# Mutating a helical minibinder against a bacterial YdhG-like protein

## The starting design and how it sat

The starting design was a 74-residue helical minibinder, modelled against a bacterial YdhG-like domain-containing protein. All structures and outcomes here were computed, not measured.

Target sequence: MEAAPDPAGASAPGAPPDVTAPEGKGGSPGIDPGTAAVDAFIAGYPPKTRGLLEELRALIRENAPGAAEKISYGIPTFTLNGNLVHFSGYERHIGFYPGSEGISAFEAELAGYKRAKGSVRFPVDRPLPRDLIARIVRFRVGQNRAKQKR

Starting binder sequence: SLKAAEEFFEDWEELAKEQKYSEKVIEKLKALRKEFVKQIKENPSLLEGSDLDELFFERAEKIFKEYEEEQARQ

Computed backbone of the complex, before any changes:
């Protein structure tokens, strides 16, 4: 199952304060604690990588209406009836984690990228494949919504 | 492939560096990677298992959580 257990979100040390802590209920009306934690995570990156992370985040948000965000497994995570996708930044690449079914369903189109079973790397020195990412996200949304209706 | 799996595992060491976890956390993640690589070398069919990434996620999360709990006690 791609929906790994969703542990309580914890932020990495050294980042701005973690606003997803257990008392993170009822924050400002415009600031969800999970969203604030992802903001803080991304803010720690160099400008180029930060821009790509925000672009990926926006793509996921556009293609997963109703999804919420938090830090899970130490990285930004979108949820929609369970874990949907995760993502992170590294020195030379963006990591995108749609899970094994998200990778396998798009294997042919992902052939030009480095992959593991549930992840794919997008180099920071190239544009994100926006249409491909959008389709992978919508695929995962479809899976998660199908589980909810059962 | 083993190379792709090892690169996935290495991302977590890089994450810990970027997020400024202690060297102790980084060394634990390195040991975890070596453990998983050793098991895959001994049993390559683990690369075909659907839960390999999730198992690694869960183990890495435990390392991060233990560190954070230690920091909260200090």
């Amino acid at each position: 199952m791609e929906a790994a257990p969703d542990p309580a979100g914890a932020s990495a040390p050294g980042a701005p304060p973690d606003v997803t802590a257990p008392e993170g209920k009822g924050g400002s009306p415009g600031i969800d604690p999970g969203t604030a934690a992802v903001d803080a995570f991304i803010a720690g990156y160099p400008p180029k990588t930060r821009g790509l992370l925000e672009e990926l985040r926006a793509l996921i948000r556009e293609n997963a209406p109703g999804a919420a965000e938090k830090i899970s497994y130490g990285i930004p995570t979108f949820t929609l009836n369970g874990n949907l996708v995760h993502f992170s930044g590294y020195e030379r690449h963006i990591g995108f984690y749609p899970g094994s079914e998200g990778i396998s369903a798009f294997e042919a189109e992902l052939a030009g990228y480095k992959r593991a079973k549930g992840s794919v790397r997008f180099p920071v020195d190239r544009p994100l494949p926006r249409d491909l990412i959008a389709r992978i996200v919508r695929f995962r949304v479809g899976q998660n919504r199908a589980k909810q209706k059962r | 492939s083993l190379k792709a799996a090892e690169e996935f595992f290495e991302d977590w060491e890089e994450l810990a560096k970027e997020q400024k976890y202690s060297e102790k956390v980084i060394e634990k993640l390195k040991a975890l990677r070596k453990e998983f690589v050793k098991q895959i070398k001994e049993n390559p069919s683990l690369l075909e298992g659907s839960d390999l990434d999730e198992l690694f996620f869960e183990r890495a999360e435990k390392i991060f959580k233990e560190y954070e709990e230690e920091q909260a006690r200090q």

The binder met the target mainly through helices 1 and 4. On helix 1, F8 rested against target Y97, A116 and S119, W12 against target Y73 and I75, and L15 against target F41 and I75. Alongside this hydrophobic stripe, binder E7 and D11 formed salt bridges with target K114 and R121, respectively. On helix 4, F57, E61 and F64 lay along the target loop carrying Y73 and G74, while binder D53 hydrogen-bonded to the backbone of target G118.

A script chose the mutations, all of them in the binder. Each mutant was compared with the reference, meaning the best design up to that point, initially the starting design.

## D11P

Proline at position 11 was predicted to be very harmful. The aspartate, on helix 1, had touched target Y90, hydrogen-bonded to H93 and formed a salt bridge with R121. The mutant could not be placed reliably on the target. Proline lacks both the carboxylate and the backbone NH that a helix uses, so lost polar contacts and a distorted helix were both plausible causes.

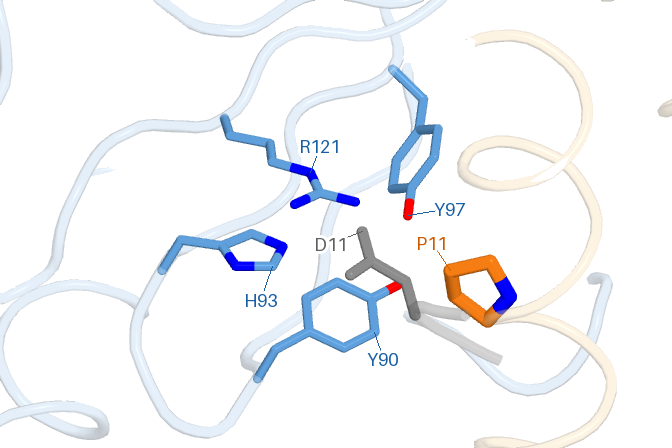
D11P beside target Y90, H93, Y97 and R121, with the old side chain in gray, the new one in orange and target residues in blue. The close-ups each come from a single predicted structure, whose polar contacts are dashed; a bond that most other predictions lack is treated as absent in the text.

## E68Y

Predicted affinity decreased with E68Y. The glutamate, late in helix 4, had no consistent partner on the target, yet with tyrosine there the binding arrangement became uncertain. The contacts did not explain this result.

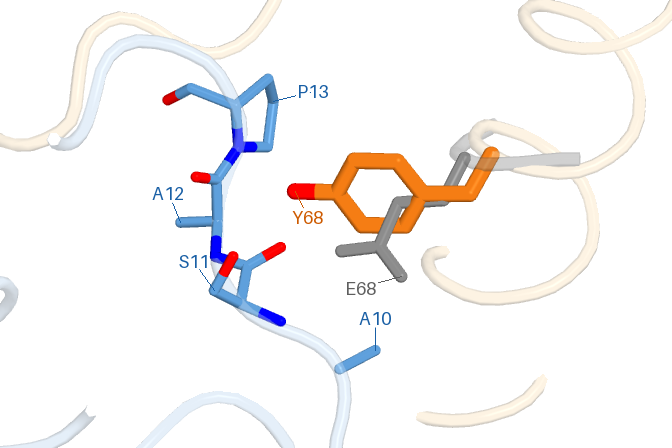
E68Y, overlaid on the reference pose, near target A10, S11, A12 and P13.

## F57Y

F57Y brought a large decrease in predicted affinity. The phenylalanine had sat against the rings of target Y73 and Y97, and the mutant gave no dependable model of the complex. Tyrosine adds only a hydroxyl, but burying that group is costly unless it has room and a hydrogen-bond partner. This site may have lacked one or both.

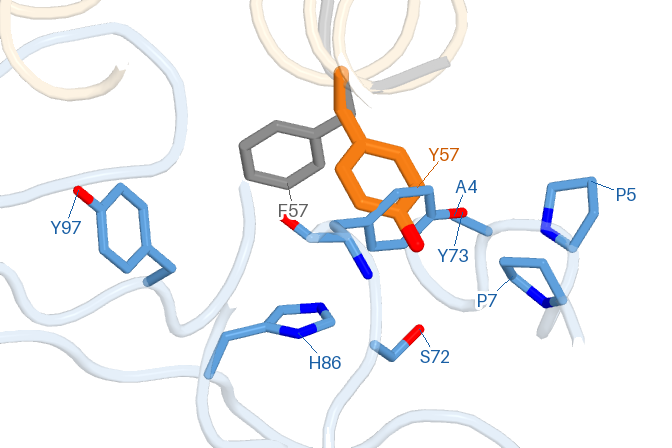
F57Y, superimposed on the reference pose, with target S72, Y73, H86 and Y97.

## Q19F

This mutation was predicted to be strongly harmful. Binder Q19, near the end of helix 1, had leaned on target F41. Neighbouring aromatic rings often pack well, but the mutant found no convincing position on the target. Perhaps the rigid ring could not fit where a slimmer, flexible glutamine had.

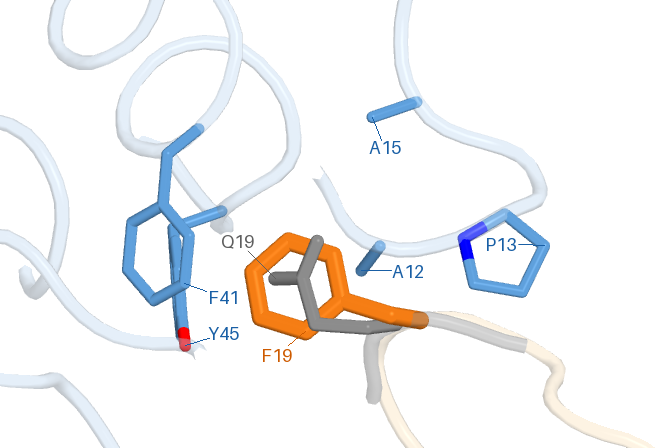
Q19F, placed in the reference pose, near target F41 and Y45.

## F57M

Methionine at position 57 increased predicted affinity. It kept the contact with target Y73 and touched H86 in place of Y97. Elsewhere, binder L15 gained contact with target G74, and binder F64 with target Y73. Considered alongside F57Y, this suggested that a flexible, nonpolar chain suited the site better than a ring, letting the helices settle against the loop. The mutant became the reference.

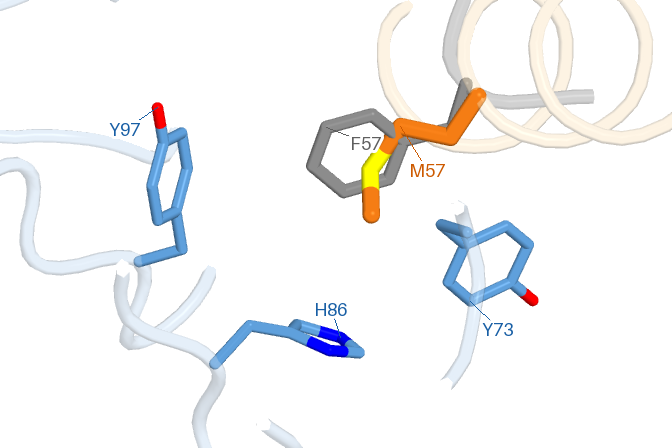
F57M among target Y73, H86 and Y97.

## D11T

Predicted affinity fell sharply with D11T. In the current reference, D11 hydrogen-bonded to target Y97 as well as H93, while still touching Y90 and pairing with R121. The mutant's placement was unreliable. Threonine can form hydrogen bonds but cannot make a salt bridge. Together with D11P, this pointed to a need for the carboxylate, although both replacements are also poor helix formers.

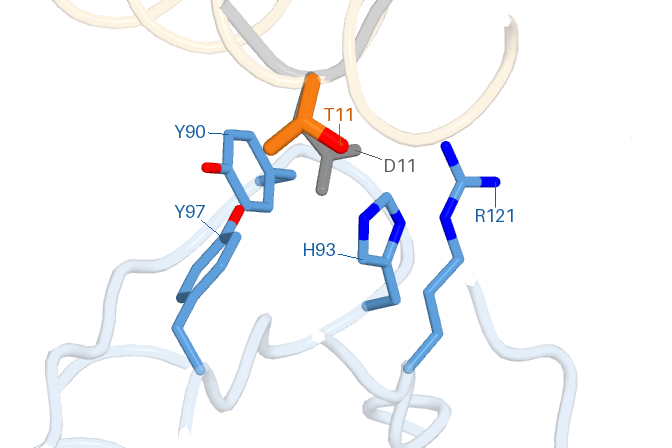
D11T, overlaid on the reference pose, with target Y90, H93, Y97 and R121.

## E61F

E61F was predicted to be harmful. In the reference, this helix 4 glutamate lay against target Y73 and hydrogen-bonded to its backbone. Phenylalanine preserved the packing but could not make the bond. Binder L15 also lost target G74, and binder F64 lost both Y73 and G74, so the glutamate may have helped hold that loop against the binder.

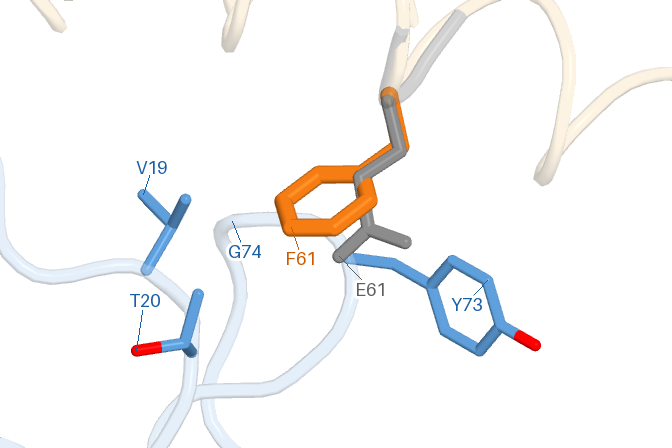
E61F near target V19, T20, Y73 and G74, with the reference binder laid onto the mutant's pose.

## D53E

Lengthening D53 to glutamate was predicted to be helpful. The aspartate had hydrogen-bonded to the backbone of target G118. Glutamate kept that bond, added another to the backbone of target K117 and rested against that lysine. Its extra methylene probably let it lie more snugly along the loop. D53E joined F57M in the reference.

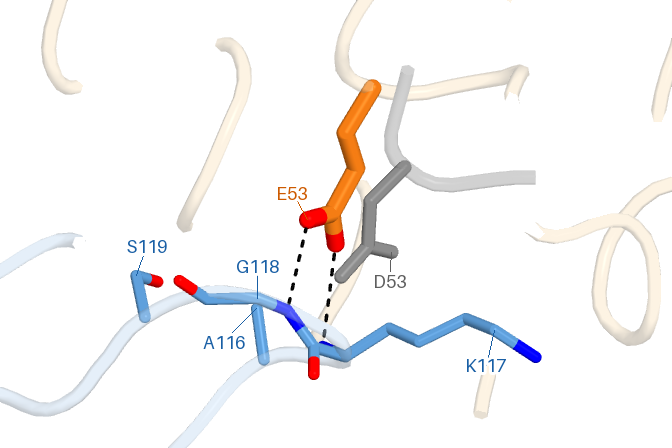
D53E beside target A116, K117, G118 and S119.

## E68A

Alanine at position 68 was predicted to be harmless, with no clear gain either. The glutamate had made no lasting contact, and alanine only grazed target V19 and T20. The acid therefore seemed dispensable, and the earlier E68Y result more likely reflected adding tyrosine than removing glutamate. The reference kept E68.

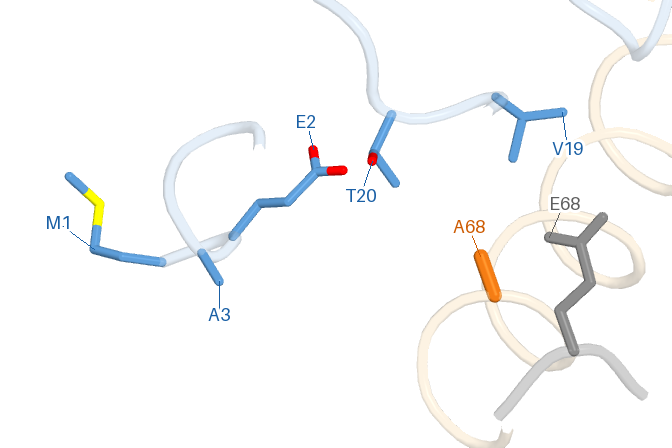
E68A with target M1, E2, A3, V19 and T20.

## M57K and Y67H

Together, M57K and Y67H greatly decreased predicted affinity. Binder M57 had nestled against target Y73 and H86, whereas Y67, farther along helix 4, had no regular partner. No trustworthy complex emerged for the mutant. Placing a charge at a packing site was the likelier cause, in keeping with the polar hydroxyl of F57Y, but neither mutation was tested alone.

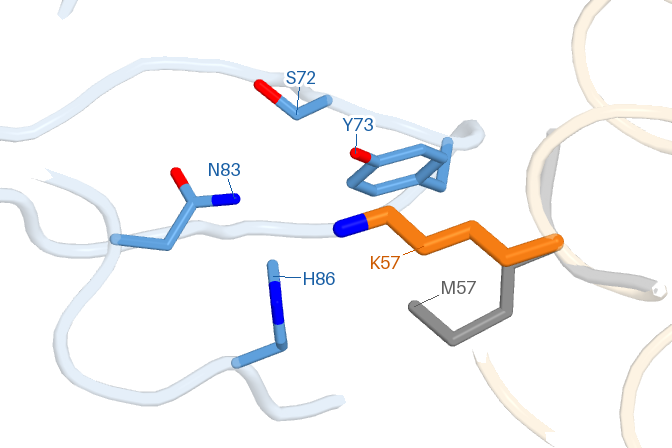
M57K, superimposed on the reference pose, near target S72, Y73, N83 and H86.

## L15Y

L15Y was predicted to be severely harmful. The leucine had fitted against a nonpolar patch formed by target F41, G74 and I75. With tyrosine, the binder's position on the target was left unresolved. A longer, rigid side chain with a polar tip was probably a poor match for that surface.

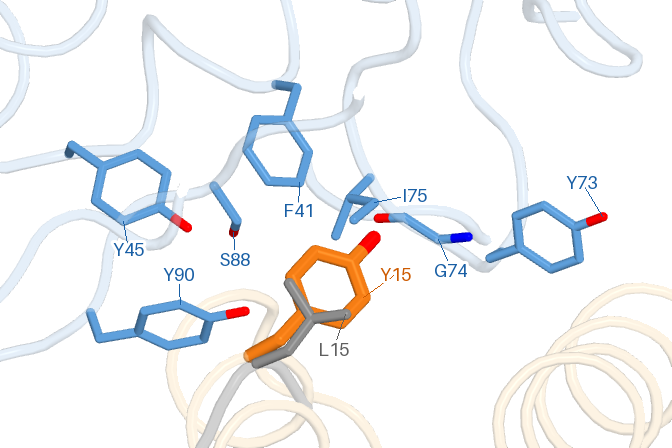
L15Y, placed in the reference pose, among target F41, Y45, G74, I75 and Y90.

## E14K and L15H

Predicted affinity dropped steeply when E14K was combined with L15H. Binder E14 had touched target Y90 and hydrogen-bonded to the backbone of E91, despite lying near that residue's negative charge. Lysine kept the Y90 contact, lost the bond and ended up near target R121, exchanging one like-charge pairing for another.

Histidine at binder position 15 retained target I75 but lost F41 and G74. The binder shifted, and its Q19 lost a hydrogen bond that it had made to target Y45 in the reference. Either mutation, or both, could have been responsible.

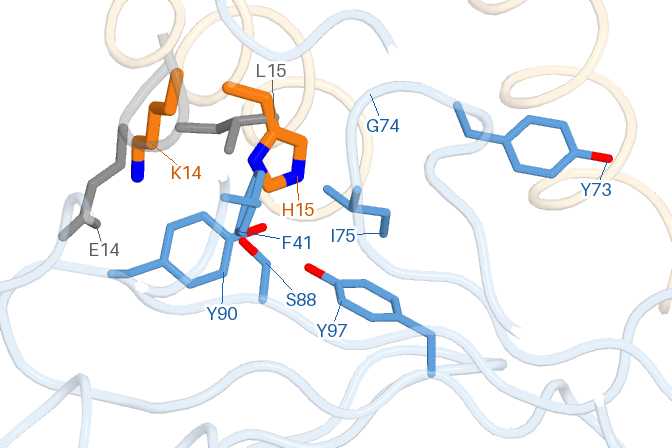
L15H and E14K with target F41, G74, I75 and Y90.

## W12Y and E18Q

The pairing of W12Y with E18Q was predicted to be helpful. On helix 1, Y12 gave up the tryptophan's packing against target Y73 and I75 and instead hydrogen-bonded to the Y73 backbone. Binder Q18 stayed against target Y45 and added a hydrogen bond to the backbone of G44. Unlike a charged glutamate, glutamine can donate such a bond to a carbonyl.

The binder also moved, so that its E54 hydrogen-bonded to target Y73 and its E58 lay against the same residue. In exchange, the hydrogen bonds from binder D11 to target Y97 and from binder Q19 to target Y45 disappeared, as did binder L15's contact with target G74. The gain could not be assigned to either mutation alone, and both were carried into the reference.

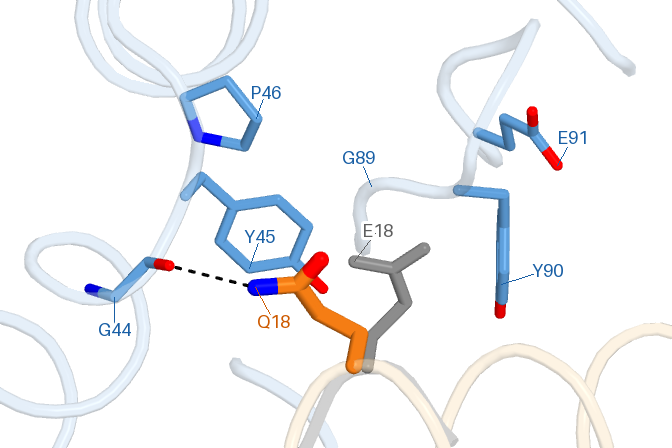
E18Q near target G44, Y45, P46 and Y90.

## E7P and L15W

A large decrease in predicted affinity followed E7P and L15W. Proline lost the salt bridge to target K114, although it touched K114, R115 and A116 and its backbone still bonded to R121. Tryptophan kept target I75 but left F41 for G74 and Y90.

The binder shifted, gaining a salt bridge from its E10 to target R121 and contacts from its D11 and D51 to target H93 and G99, respectively. However, binder F8 parted from target A116 and S119, and binder Q18 lost its bond to target G44. Helix strain from proline and crowding from tryptophan may each have outweighed the new contacts.

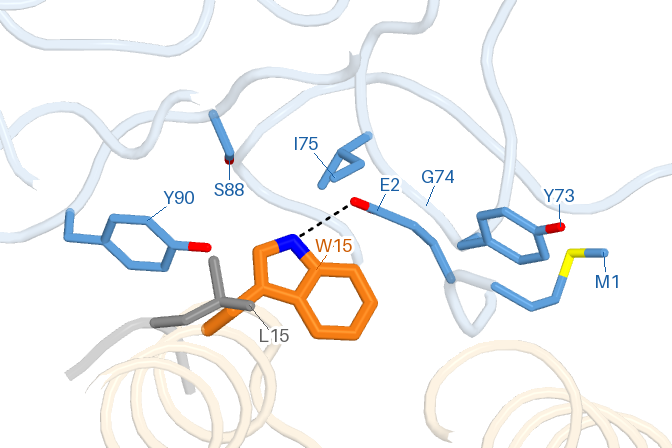
L15W with target Y73, G74, I75, S88 and Y90.

## E7I

Isoleucine at position 7 was predicted to be harmful. It preserved the backbone hydrogen bond to target R121 and lay against R115 and R121, but the salt bridge to K114 was gone. As the binder moved, its D11 and Q19 regained their bonds to target Y97 and Y45, while its Q18 touched target Y90 and lost the bond to G44. Nonpolar contact was apparently a poor substitute for an acid beside these basic target residues.

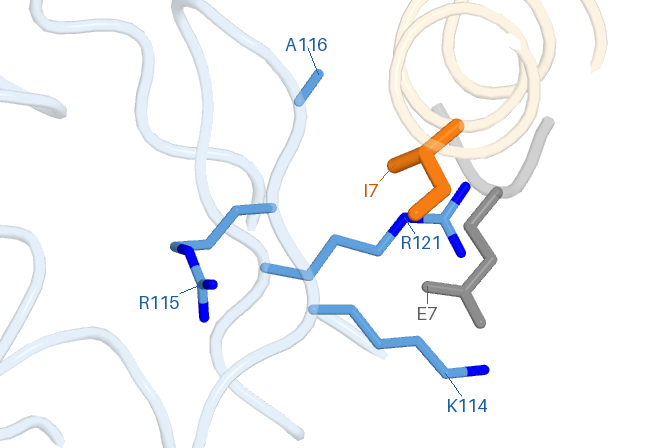
E7I beside target K114, R115, A116 and R121.

## E53L

Predicted affinity was essentially unchanged by E53L. The glutamate had rested against target A116 and K117 and hydrogen-bonded to the backbones of K117 and G118. Leucine simply touched A116 and G118, and binder F8 lost contact with target A116 and S119. Those hydrogen bonds thus seemed replaceable, and glutamate's advantage over aspartate may have come partly from packing. The reference retained E53.

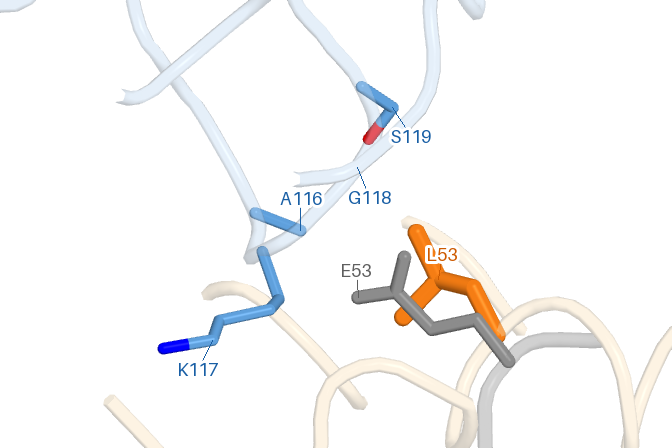
E53L alongside target A116, K117, G118 and S119.

## F8L and Y12L

Replacing both F8 and Y12 with leucine was predicted to be highly harmful. Binder F8 had covered target Y97, A116 and S119, and binder Y12 had bonded to the backbone of target Y73. The mutant had no well-defined binding arrangement. Leucine offers neither a broad ring nor a hydroxyl, so both sites could have suffered, though their effects could not be separated.

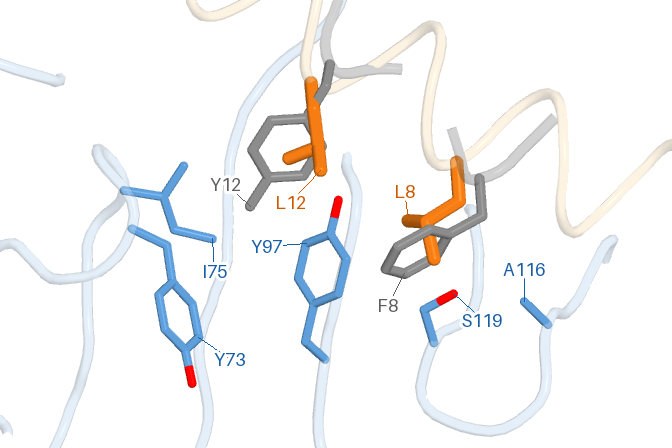
F8L and Y12L with target Y73, I75, Y97, A116 and S119.

## The best design and what the target wants

The best design carried W12Y, E18Q, D53E and F57M. Its predicted affinity was far higher than that of the start, and its interface was modelled with confidence.

Final binder sequence: SLKAAEEFFEDYEELAKQQKYSEKVIEKLKALRKEFVKQIKENPSLLEGSDLEELFMERAEKIFKEYEEEQARQ

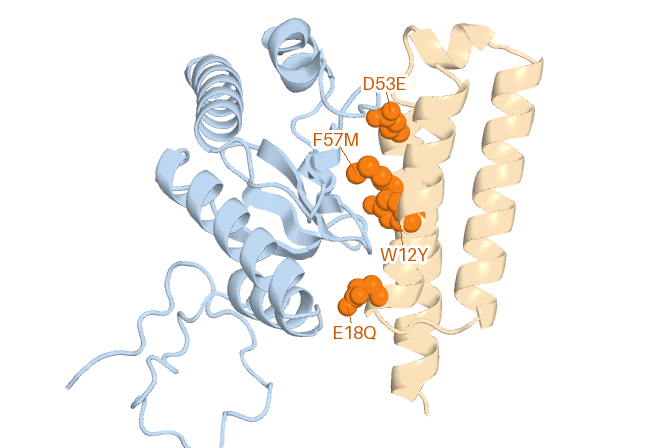
The whole final complex, with the target in pale blue, the binder in pale orange and side chains that differ from the start as orange spheres.

On binder helix 1, the predictions favored acids at positions 7 and 11, facing target K114 and R121, and leucine at 15 against target F41 and I75. They also favored keeping F8 against target Y97, and having Y12 and Q18 hydrogen-bond to the target backbone, although those three positions were only changed in double mutants.

On helix 4, they favored flexible, nonpolar methionine at 57 against target Y73, and glutamate at 61 bonded to that residue's backbone. Binder position 53 accepted either glutamate or leucine along the target's A116 to G118 loop, and peripheral position 68 accepted glutamate or alanine.

The predictions disfavored tyrosine at binder positions 15, 57 and 68, phenylalanine at 19 and 61, and both mutants that put proline in helix 1. Overall, they favored charge pairing, hydrogen bonds to the target backbone and moderately sized hydrophobic side chains over added aromatic bulk.